# Reading a nanobody interface on a Bacillota SPOR domain

The binding site here poses a mixed chemical problem. Basic side chains crowd one edge, a pair of glutamates sits among the strands, and small greasy patches lie between them. A binder has to answer the acidic spots with positive or polar groups, keep its own charges from clashing with the target's, and still bury enough hydrophobic surface to hold on. The target is a SPOR domain-containing protein from Bacillota, and the chain shown may be one domain of it. SPOR domains are best known for binding peptidoglycan. The binder is a nanobody, numbered sequentially along the chain.

Structures and binding effects on this page are all computed estimates, not measurements, and would need experiments to confirm them.

Target sequence: MAENNATEAQEPIKKAKAYEITSKAFEKRSEAAGEAAEAKIKGIAPVLVIEGGMYKLFYTTEPTKAAAEKLLKTIKDAGLSAEIKGLE

Starting nanobody: EVQLVESGGGLVQTGDSLRLSCAASGSTGIISRMAWFRQAPGKQRELVARVRSDGSTAYADFAKVRFTISRDTAKQTVYLQMSSLRPEDTAVYYCAVVYKGNLYWGQGTQVTVSS

The two are predicted to dock like this:
Amino acid sequence: MAENNATEAQEPIKKAKAYEITSKAFEKRSEAAGEAAEAKIKGIAPVLVIEGGMYKLFYTTEPTKAAAEKLLKTIKDAGLSAEIKGLE
Amino acid sequence: EVQLVESGGGLVQTGDSLRLSCAASGSTGIISRMAWFRQAPGKQRELVARVRSDGSTAYADFAKVRFTISRDTAKQTVYLQMSSLRPEDTAVYYCAVVYKGNLYWGQGTQVTVSS
């Protein structure tokens, strides 16, 4: 989402800074799948991602650090692993 | 400014294949990451796959068997080869790239998979 300029008729700027929220890296798919299932029971639907032979849960990308930190807190309060990474 | 042009979407039947393309223009340097996301009506936009400048890839679990991401660095183009399409793959597919620390999005291409 962009900062919602809420102004209409303007051509939006397509550029955004973004922050990615993921779990810790898991060595086994079953570990990541288990945490994803727990998250879904709690109403948080991550996507299981495979990268570099490791497994992670991808939660979302947020346009601001403040929005990312709010979601991070929600995920951690649910007892799940989470970290914020600015996109490089 | 980087601009992204997606193509290759369309209406297909269950079991069909599609290849999406996204060409990035306006960049003269290295695009560090190219990716596909999708968003179905009423759902959050979700990562499908990404590829970095060193060729390393990441796939969503739902995509790893049926979808293949690749990039052509000379054309600054990213592809998503989709096989064995299912109705749940119906979504707008968005190209995204990271260039000089900034994230750019395409406008999306519709993929509709009928029964």

In the starting model, binder R50 and R52 form salt bridges with target E51, and R50 also pairs with target E20. Binder D61 pairs with target R29. Framework residues F37 and L47 pack on target F58, while CDR3 residue L103 lies against target A18 and L87. R33 and R52 both sit near target K85, a like-charge contact. This design is the first reference. Each candidate is compared with the reference of the moment and replaces it only if it is predicted to bind better.

## R33->F

In our computational screen, R33->F is predicted to weaken binding. R33 is in CDR1, with its positive charge close to target K85. Phenylalanine removes that like-charge contact, yet the model finds no pose it can trust, so F33's own contacts can't be read. Losing the repulsion is evidently not enough, and the contacts don't say why. The reference stays.

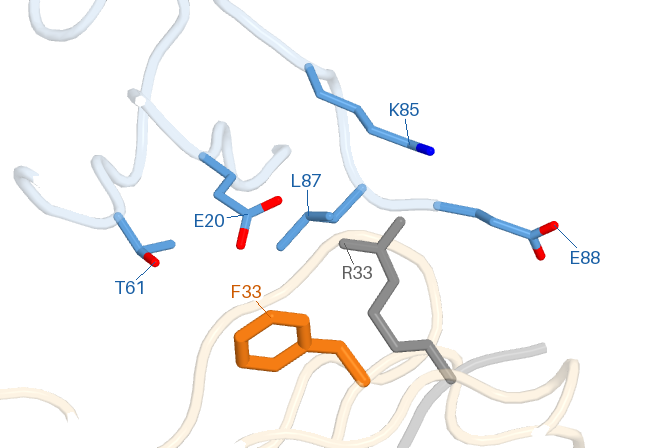
Close-up of R33->F, with the old side chain gray, the new one orange, and target residues E20, T61, K85, L87 and E88 blue. In every panel, a dashed line is a polar contact in that particular model; the text follows the consensus of the predictions, so the two can differ.

## L103->P

For the L103->P candidate, we'd expect binding to be about on par with the reference's. L103, in CDR3, makes a backbone-backbone H-bond with target A16 and packs on A18 and L87. P103 keeps no lasting contact. Elsewhere, binder R33 gains an H-bond to target T61, and R52 gains a salt bridge with E20 and packing on K85. These gains may offset the loss. The reference stays.

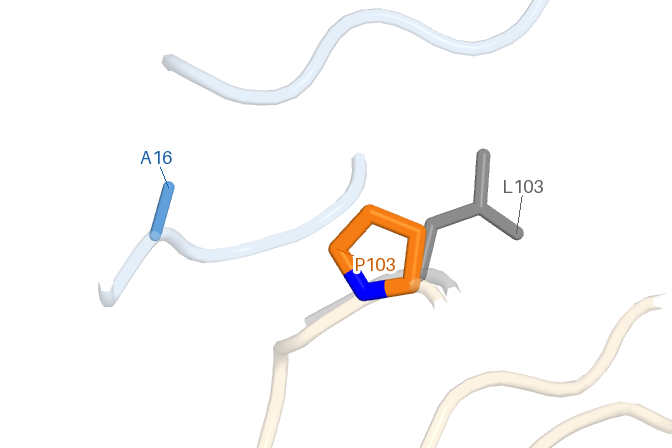
Close-up of L103->P, with the old binder laid onto the new pose and target residue A16 drawn.

## Y59->H

As a result of Y59->H, predicted affinity roughly holds. Y59 belongs to CDR2 and meets target I50 through a backbone-backbone H-bond. H59 makes the same bond. Since the listed contact doesn't involve the side chain, an exchange of one ring for another plausibly matters little. The reference stays.

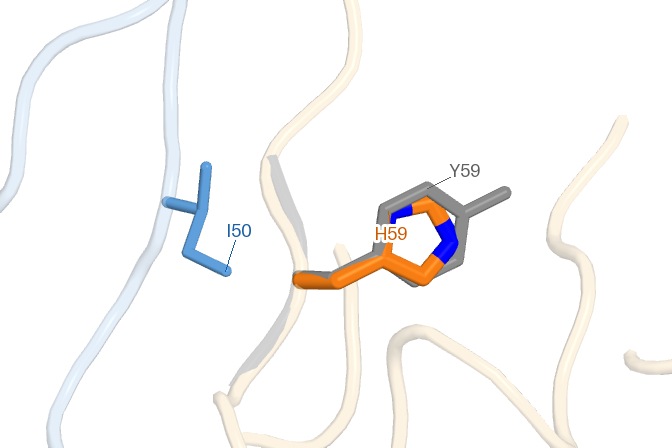
Close-up of Y59->H, with target residue I50 drawn.

## R50->G

In this model, R50->G appears to leave the binder worse at binding the target. R50, in CDR2, forms salt bridges with target E20 and E51. Glycine has no side chain to replace them, and the prediction no longer yields a trustworthy pose. The likely reason is that two acidic residues lose their positive partner. The reference stays.

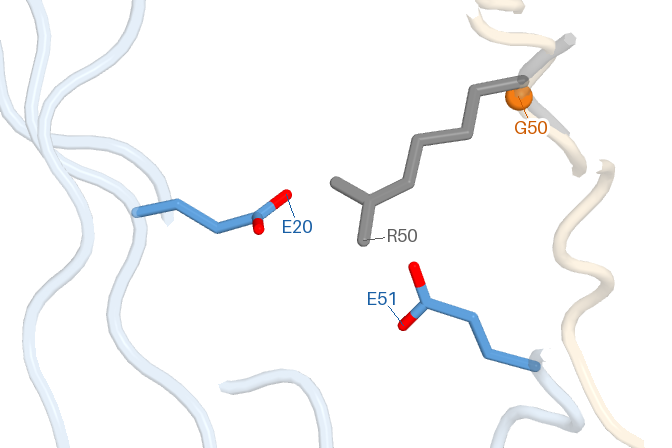
Close-up of R50->G, with target residues E20 and E51 drawn.

## L103->I

Relative to the reference, L103->I seems to leave predicted complex formation more or less unaffected. I103 keeps the CDR3 backbone-backbone H-bond with target A16 and packs on A16 and A18, giving up the packing on L87. Binder G101 and W105 gain backbone-backbone H-bonds with target E88 and K14. Isoleucine is as greasy as leucine and similar in size, which probably explains the small effect. The reference stays.

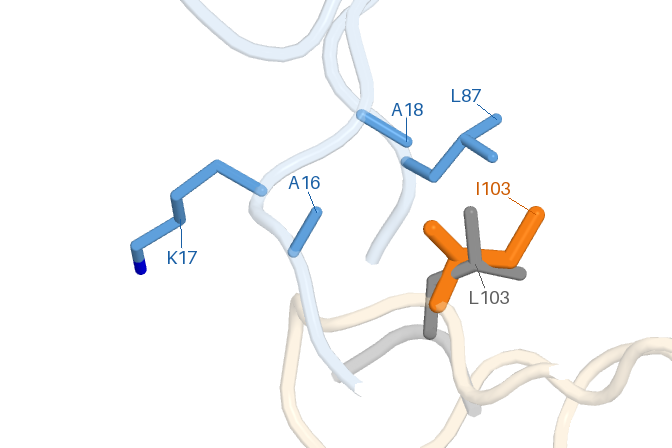
Close-up of L103->I, with target residues A16, K17, A18 and L87 drawn.

## L103->F

In our computational screen, L103->F is predicted to weaken binding. The leucine it replaces has its backbone bonded to target A16 and its side chain against A18 and L87. With phenylalanine there, the modelled pose becomes unreliable, and no new contacts can be assigned. The bulkier ring may not fit where leucine and isoleucine do. The reference stays.

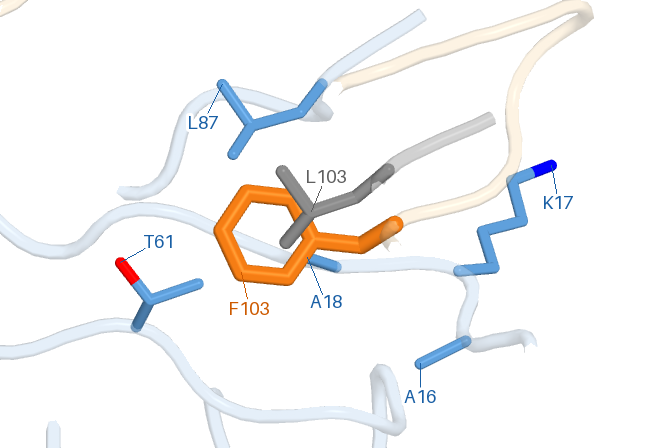
Close-up of L103->F, with target residues A16, K17, A18, T61 and L87 drawn.

## A58->M

For the A58->M candidate, we'd expect binding to be much stronger than the reference's. A58 is a CDR2 residue whose small side chain packs only on target E51. M58 keeps that contact and adds packing on V49. The longer, hydrophobic side chain probably buries more surface. A58->M is carried forward, and the design containing it is the new reference.

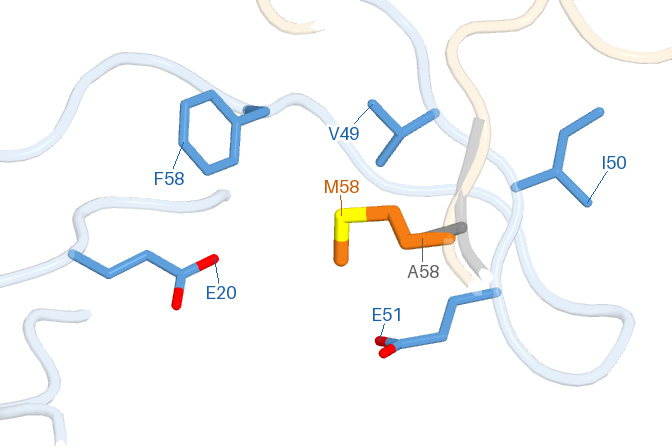
Close-up of A58->M, with target residues E20, V49, I50, E51 and F58 drawn.

## G101->V

As a result of G101->V, predicted affinity drops sharply. G101 lies in CDR3, only lightly touching target A16, K17, A18, L87 and E88. With valine, the model can't place the binder with confidence. A plausible reading is that a spot lined so closely by the target has little room for a side chain. The reference, with M58, stays.

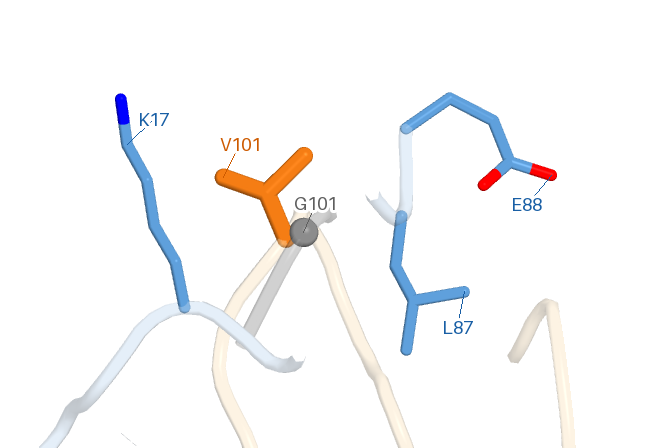
Close-up of G101->V, with target residues K17, L87 and E88 drawn.

## G101->L

In this model, G101->L appears to leave the binder far worse at binding the target. The glycine's light contacts with the A16 to A18 stretch, L87 and E88 of the target give way to a pose too uncertain to interpret. Leucine is larger still than valine, so crowding is again the likeliest cause. The reference stays.

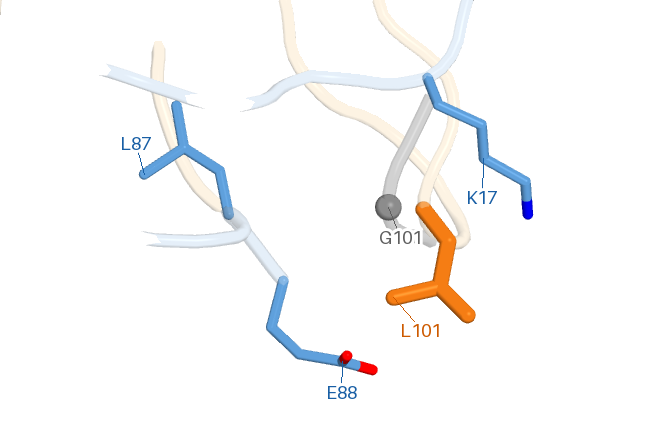
Close-up of G101->L, with the variant laid onto the earlier design's pose and target residues K17, L87 and E88 drawn.

## R52->Y

Relative to the reference, R52->Y seems to strongly disfavor predicted complex formation with the target. R52 sits in CDR2, and in the current reference its only listed contact is an unhelpful one, its charge close to target K85. Tyrosine removes that charge, yet no dependable pose results. The contacts don't explain so large a loss. The reference stays.

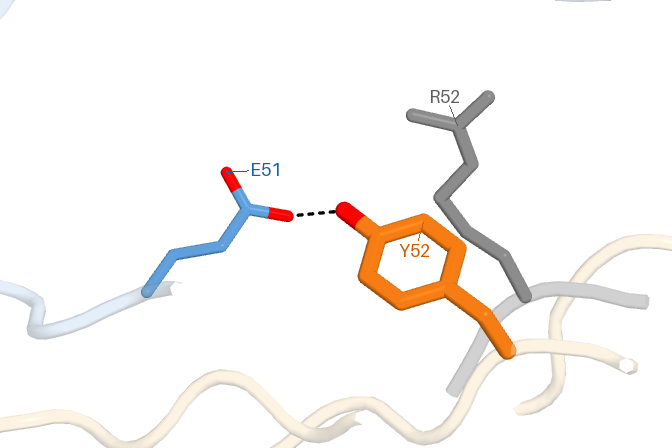
Close-up of R52->Y, with target residue E51 drawn.

## S32->T

In our computational screen, S32->T is predicted to leave binding about unchanged. The side chain of S32, in CDR1, makes an H-bond to the backbone of target E88, and T32 does the same. Threonine keeps the hydroxyl and adds only a methyl group, which fits the flat result. The reference stays.

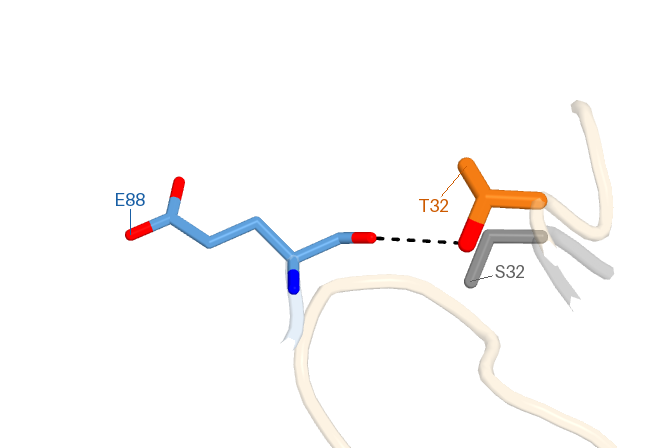
Close-up of S32->T, with target residue E88 drawn.

## Y59->N

For the Y59->N candidate, we'd expect binding to be stronger than the reference's. As with tyrosine, N59 holds target I50 through a backbone-backbone H-bond. The one listed gain is nearby, where binder D61 now also packs on I50. That may help, but the contacts don't really account for the improvement. Y59->N is carried forward, so the reference now has both M58 and N59.

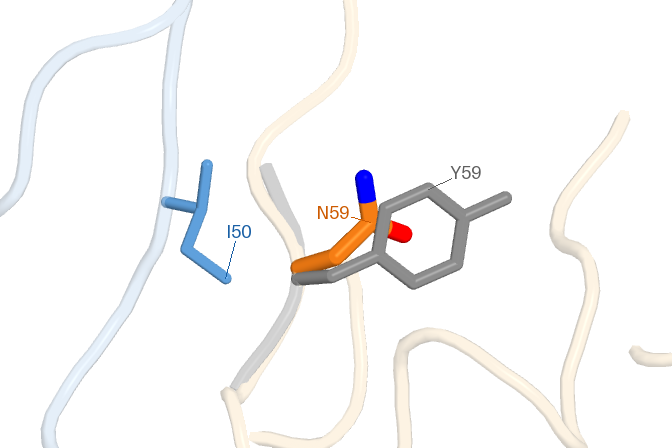
Close-up of Y59->N, with target residue I50 drawn.

## S32->D

As a result of S32->D, predicted affinity decreases greatly. The serine side chain's H-bond to the backbone of target E88 is replaced by a pose the model can't vouch for. Aspartate brings a negative charge next to an acidic residue, so repulsion is a reasonable explanation. The reference stays.

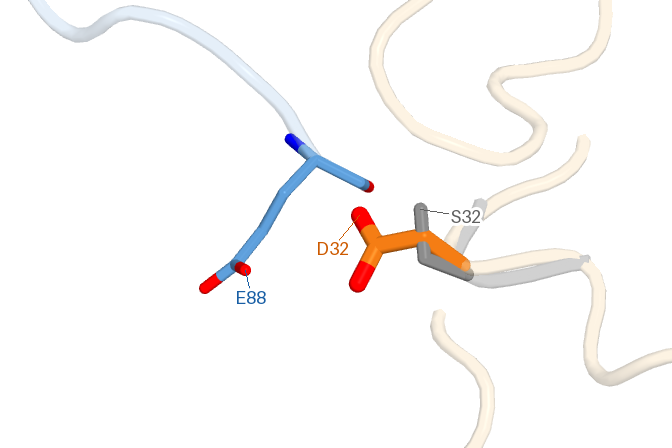
Close-up of S32->D, with the variant laid onto the earlier design's pose and target residue E88 drawn.

## G101->N

In this model, G101->N appears to leave the binder much worse at binding the target. G101 grazes target K17, A18, L87 and E88 in the current reference. Asparagine is polar, unlike valine and leucine, but the pose is again unreliable. That points to the presence of a side chain, more than its greasiness, as the probable problem. The reference stays.

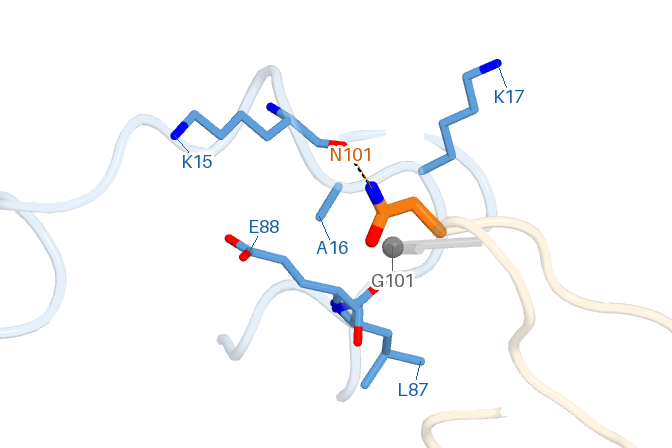
Close-up of G101->N, with target residues K15, A16, K17, L87 and E88 drawn.

## V98->L

Relative to the reference, V98->L seems to heavily disfavor predicted complex formation with the target. V98, in CDR3, packs on target L87. Leucine is equally hydrophobic but slightly larger, and the model loses its grip on the pose. A tight fit could be responsible, though the contacts alone can't show it. The reference stays.

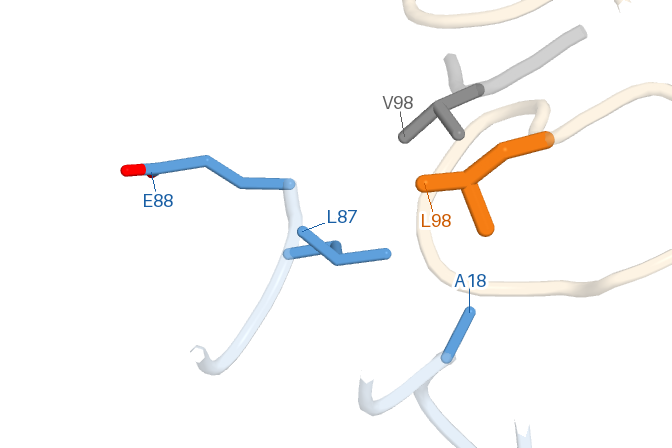
Close-up of V98->L, with target residues A18, L87 and E88 drawn.

## S32->T in the M58 and N59 reference

In our computational screen, S32->T is predicted to leave binding roughly unchanged in this background too. This time T32 packs on target E88 and no longer shows the serine's H-bond to that residue's backbone. The added methyl contact may make up for the lost bond. The reference stays.

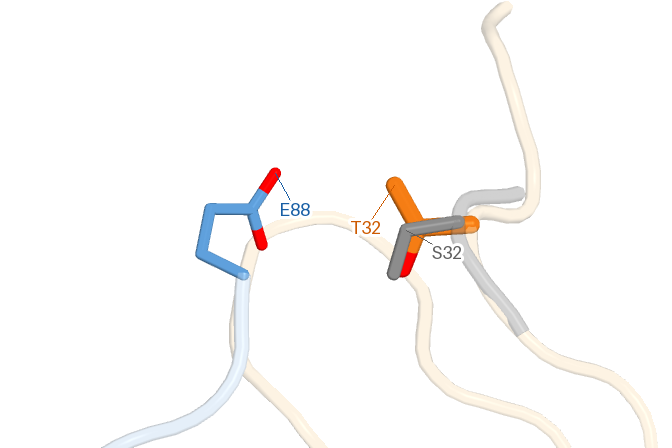
Close-up of S32->T, with target residue E88 drawn.

## Y104->Q

For the Y104->Q candidate, we'd expect binding to be far weaker than the reference's. Y104, in CDR3, packs on target K15, whereas Q104 finds no steady partner. Binder W105 also loses its backbone-backbone H-bond with target K14. Meanwhile R33 moves from its like-charge contact with K85 to a salt bridge with E20, which should help but evidently doesn't compensate. Losing the broad aromatic surface is the likely cost. The reference stays.

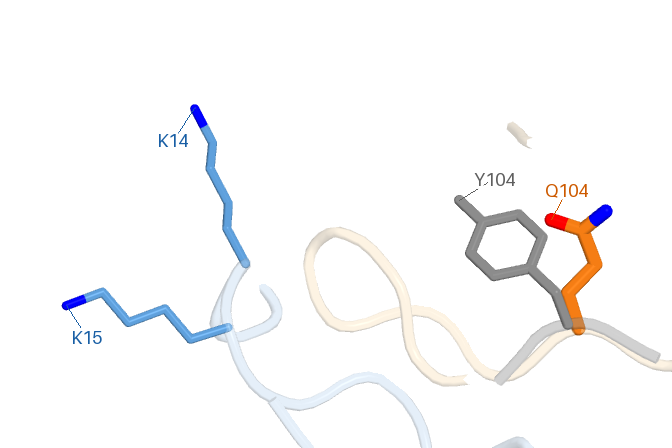
Close-up of Y104->Q, with target residues K14 and K15 drawn.

## L103->I in the M58 and N59 reference

As a result of L103->I, predicted affinity decreases in this background. Leucine here has its backbone bonded to target A16 and packs on A18 and T61. I103 keeps the bond and packs on A16 and A18, but loses T61. R52's like-charge contact with K85 also disappears, which ought to help if anything. The missing T61 packing may be the reason. The reference stays.

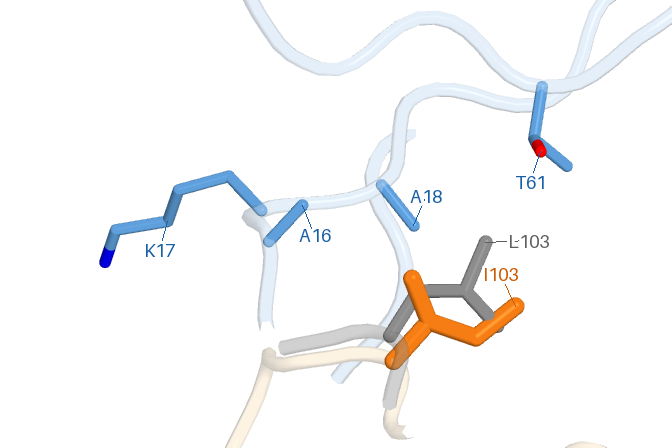
Close-up of L103->I, with target residues A16, K17, A18 and T61 drawn.

## R33->W

In this model, R33->W appears to leave the binder better at binding the target. In the reference, R33 packs on target L87 with its charge close to K85. W33 makes an H-bond to E20 and packs on T61 and L87. The pose shifts: binder S32, R52 and M58 gain packing on E88, K85 and F58, while N102 and Y104 leave K15 and L103 loses its backbone bond to A16. Tryptophan probably helps by joining a large greasy surface to a polar N-H group, which phenylalanine lacks. R33->W is carried forward.

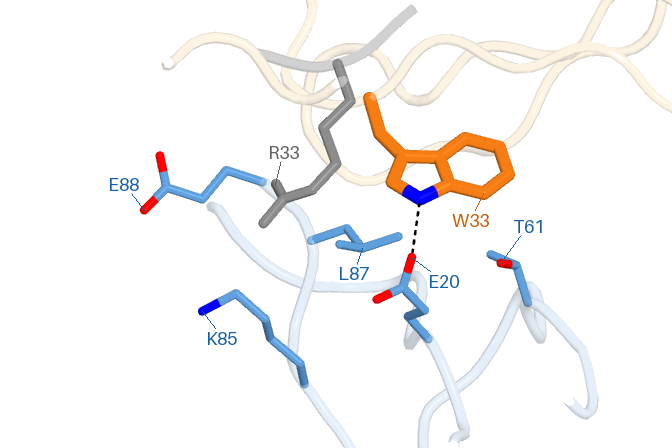
Close-up of R33->W, with target residues E20, T61, K85, L87 and E88 drawn.

## The best design

The best design overall carries R33->W, A58->M and Y59->N, and is predicted to bind far better than the starting nanobody.

Final nanobody: EVQLVESGGGLVQTGDSLRLSCAASGSTGIISWMAWFRQAPGKQRELVARVRSDGSTMNADFAKVRFTISRDTAKQTVYLQMSSLRPEDTAVYYCAVVYKGNLYWGQGTQVTVSS

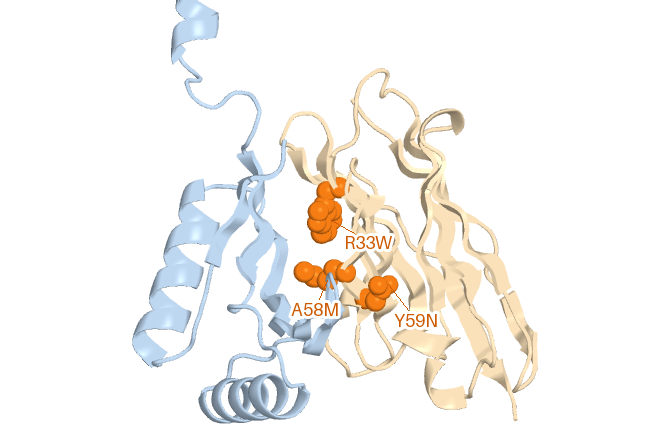
The whole final complex, with the target pale blue, the binder pale orange, and the side chains that differ from the start shown as orange spheres.

## What this target wants from a binder

The predictions favor a CDR2 that combines charge with greasy reach. Position 50 should stay arginine, which answers target E20 and E51; glycine is the only alternative tried. Position 58 wants a long hydrophobic side chain, and methionine there packs on V49, E51 and F58 in the final model. Arginine at 52 is also worth keeping, although its contacts don't explain why tyrosine fares so badly. At 59, asparagine is favored and histidine does about as well as tyrosine, for reasons the shared backbone bond to I50 leaves open.

In CDR1, position 32 suits a small side chain with a hydroxyl. Serine and threonine are nearly interchangeable, but aspartate, facing E88, is best avoided. Position 33 favors tryptophan, which reaches E20, T61 and L87. Phenylalanine does poorly there, but it was tried before M58 and N59 were in place, so the two aromatics aren't strictly comparable.

CDR3 calls for restraint. Position 101 should remain glycine, since valine, leucine and asparagine all fail badly in the model. Valine is the better choice than leucine at 98. At 103, leucine is the safest option: isoleucine and proline cost little in the starting design, but isoleucine is worse once M58 and N59 are present, and phenylalanine is worse from the start. Tyrosine at 104 is favored over glutamine, but that comparison predates the shift in pose that takes Y104 off K15, so its role in the final design is less certain.

Framework residues F37 and L47 on target F58, and D61 paired with target R29, run through both the first and final models. They were never varied, so keeping them is a sensible default, not a tested rule. More broadly, the predictions favor matching the target's glutamates with positive or polar groups, adding hydrophobic bulk where there is room, and keeping bulk away from the tight spots in CDR3.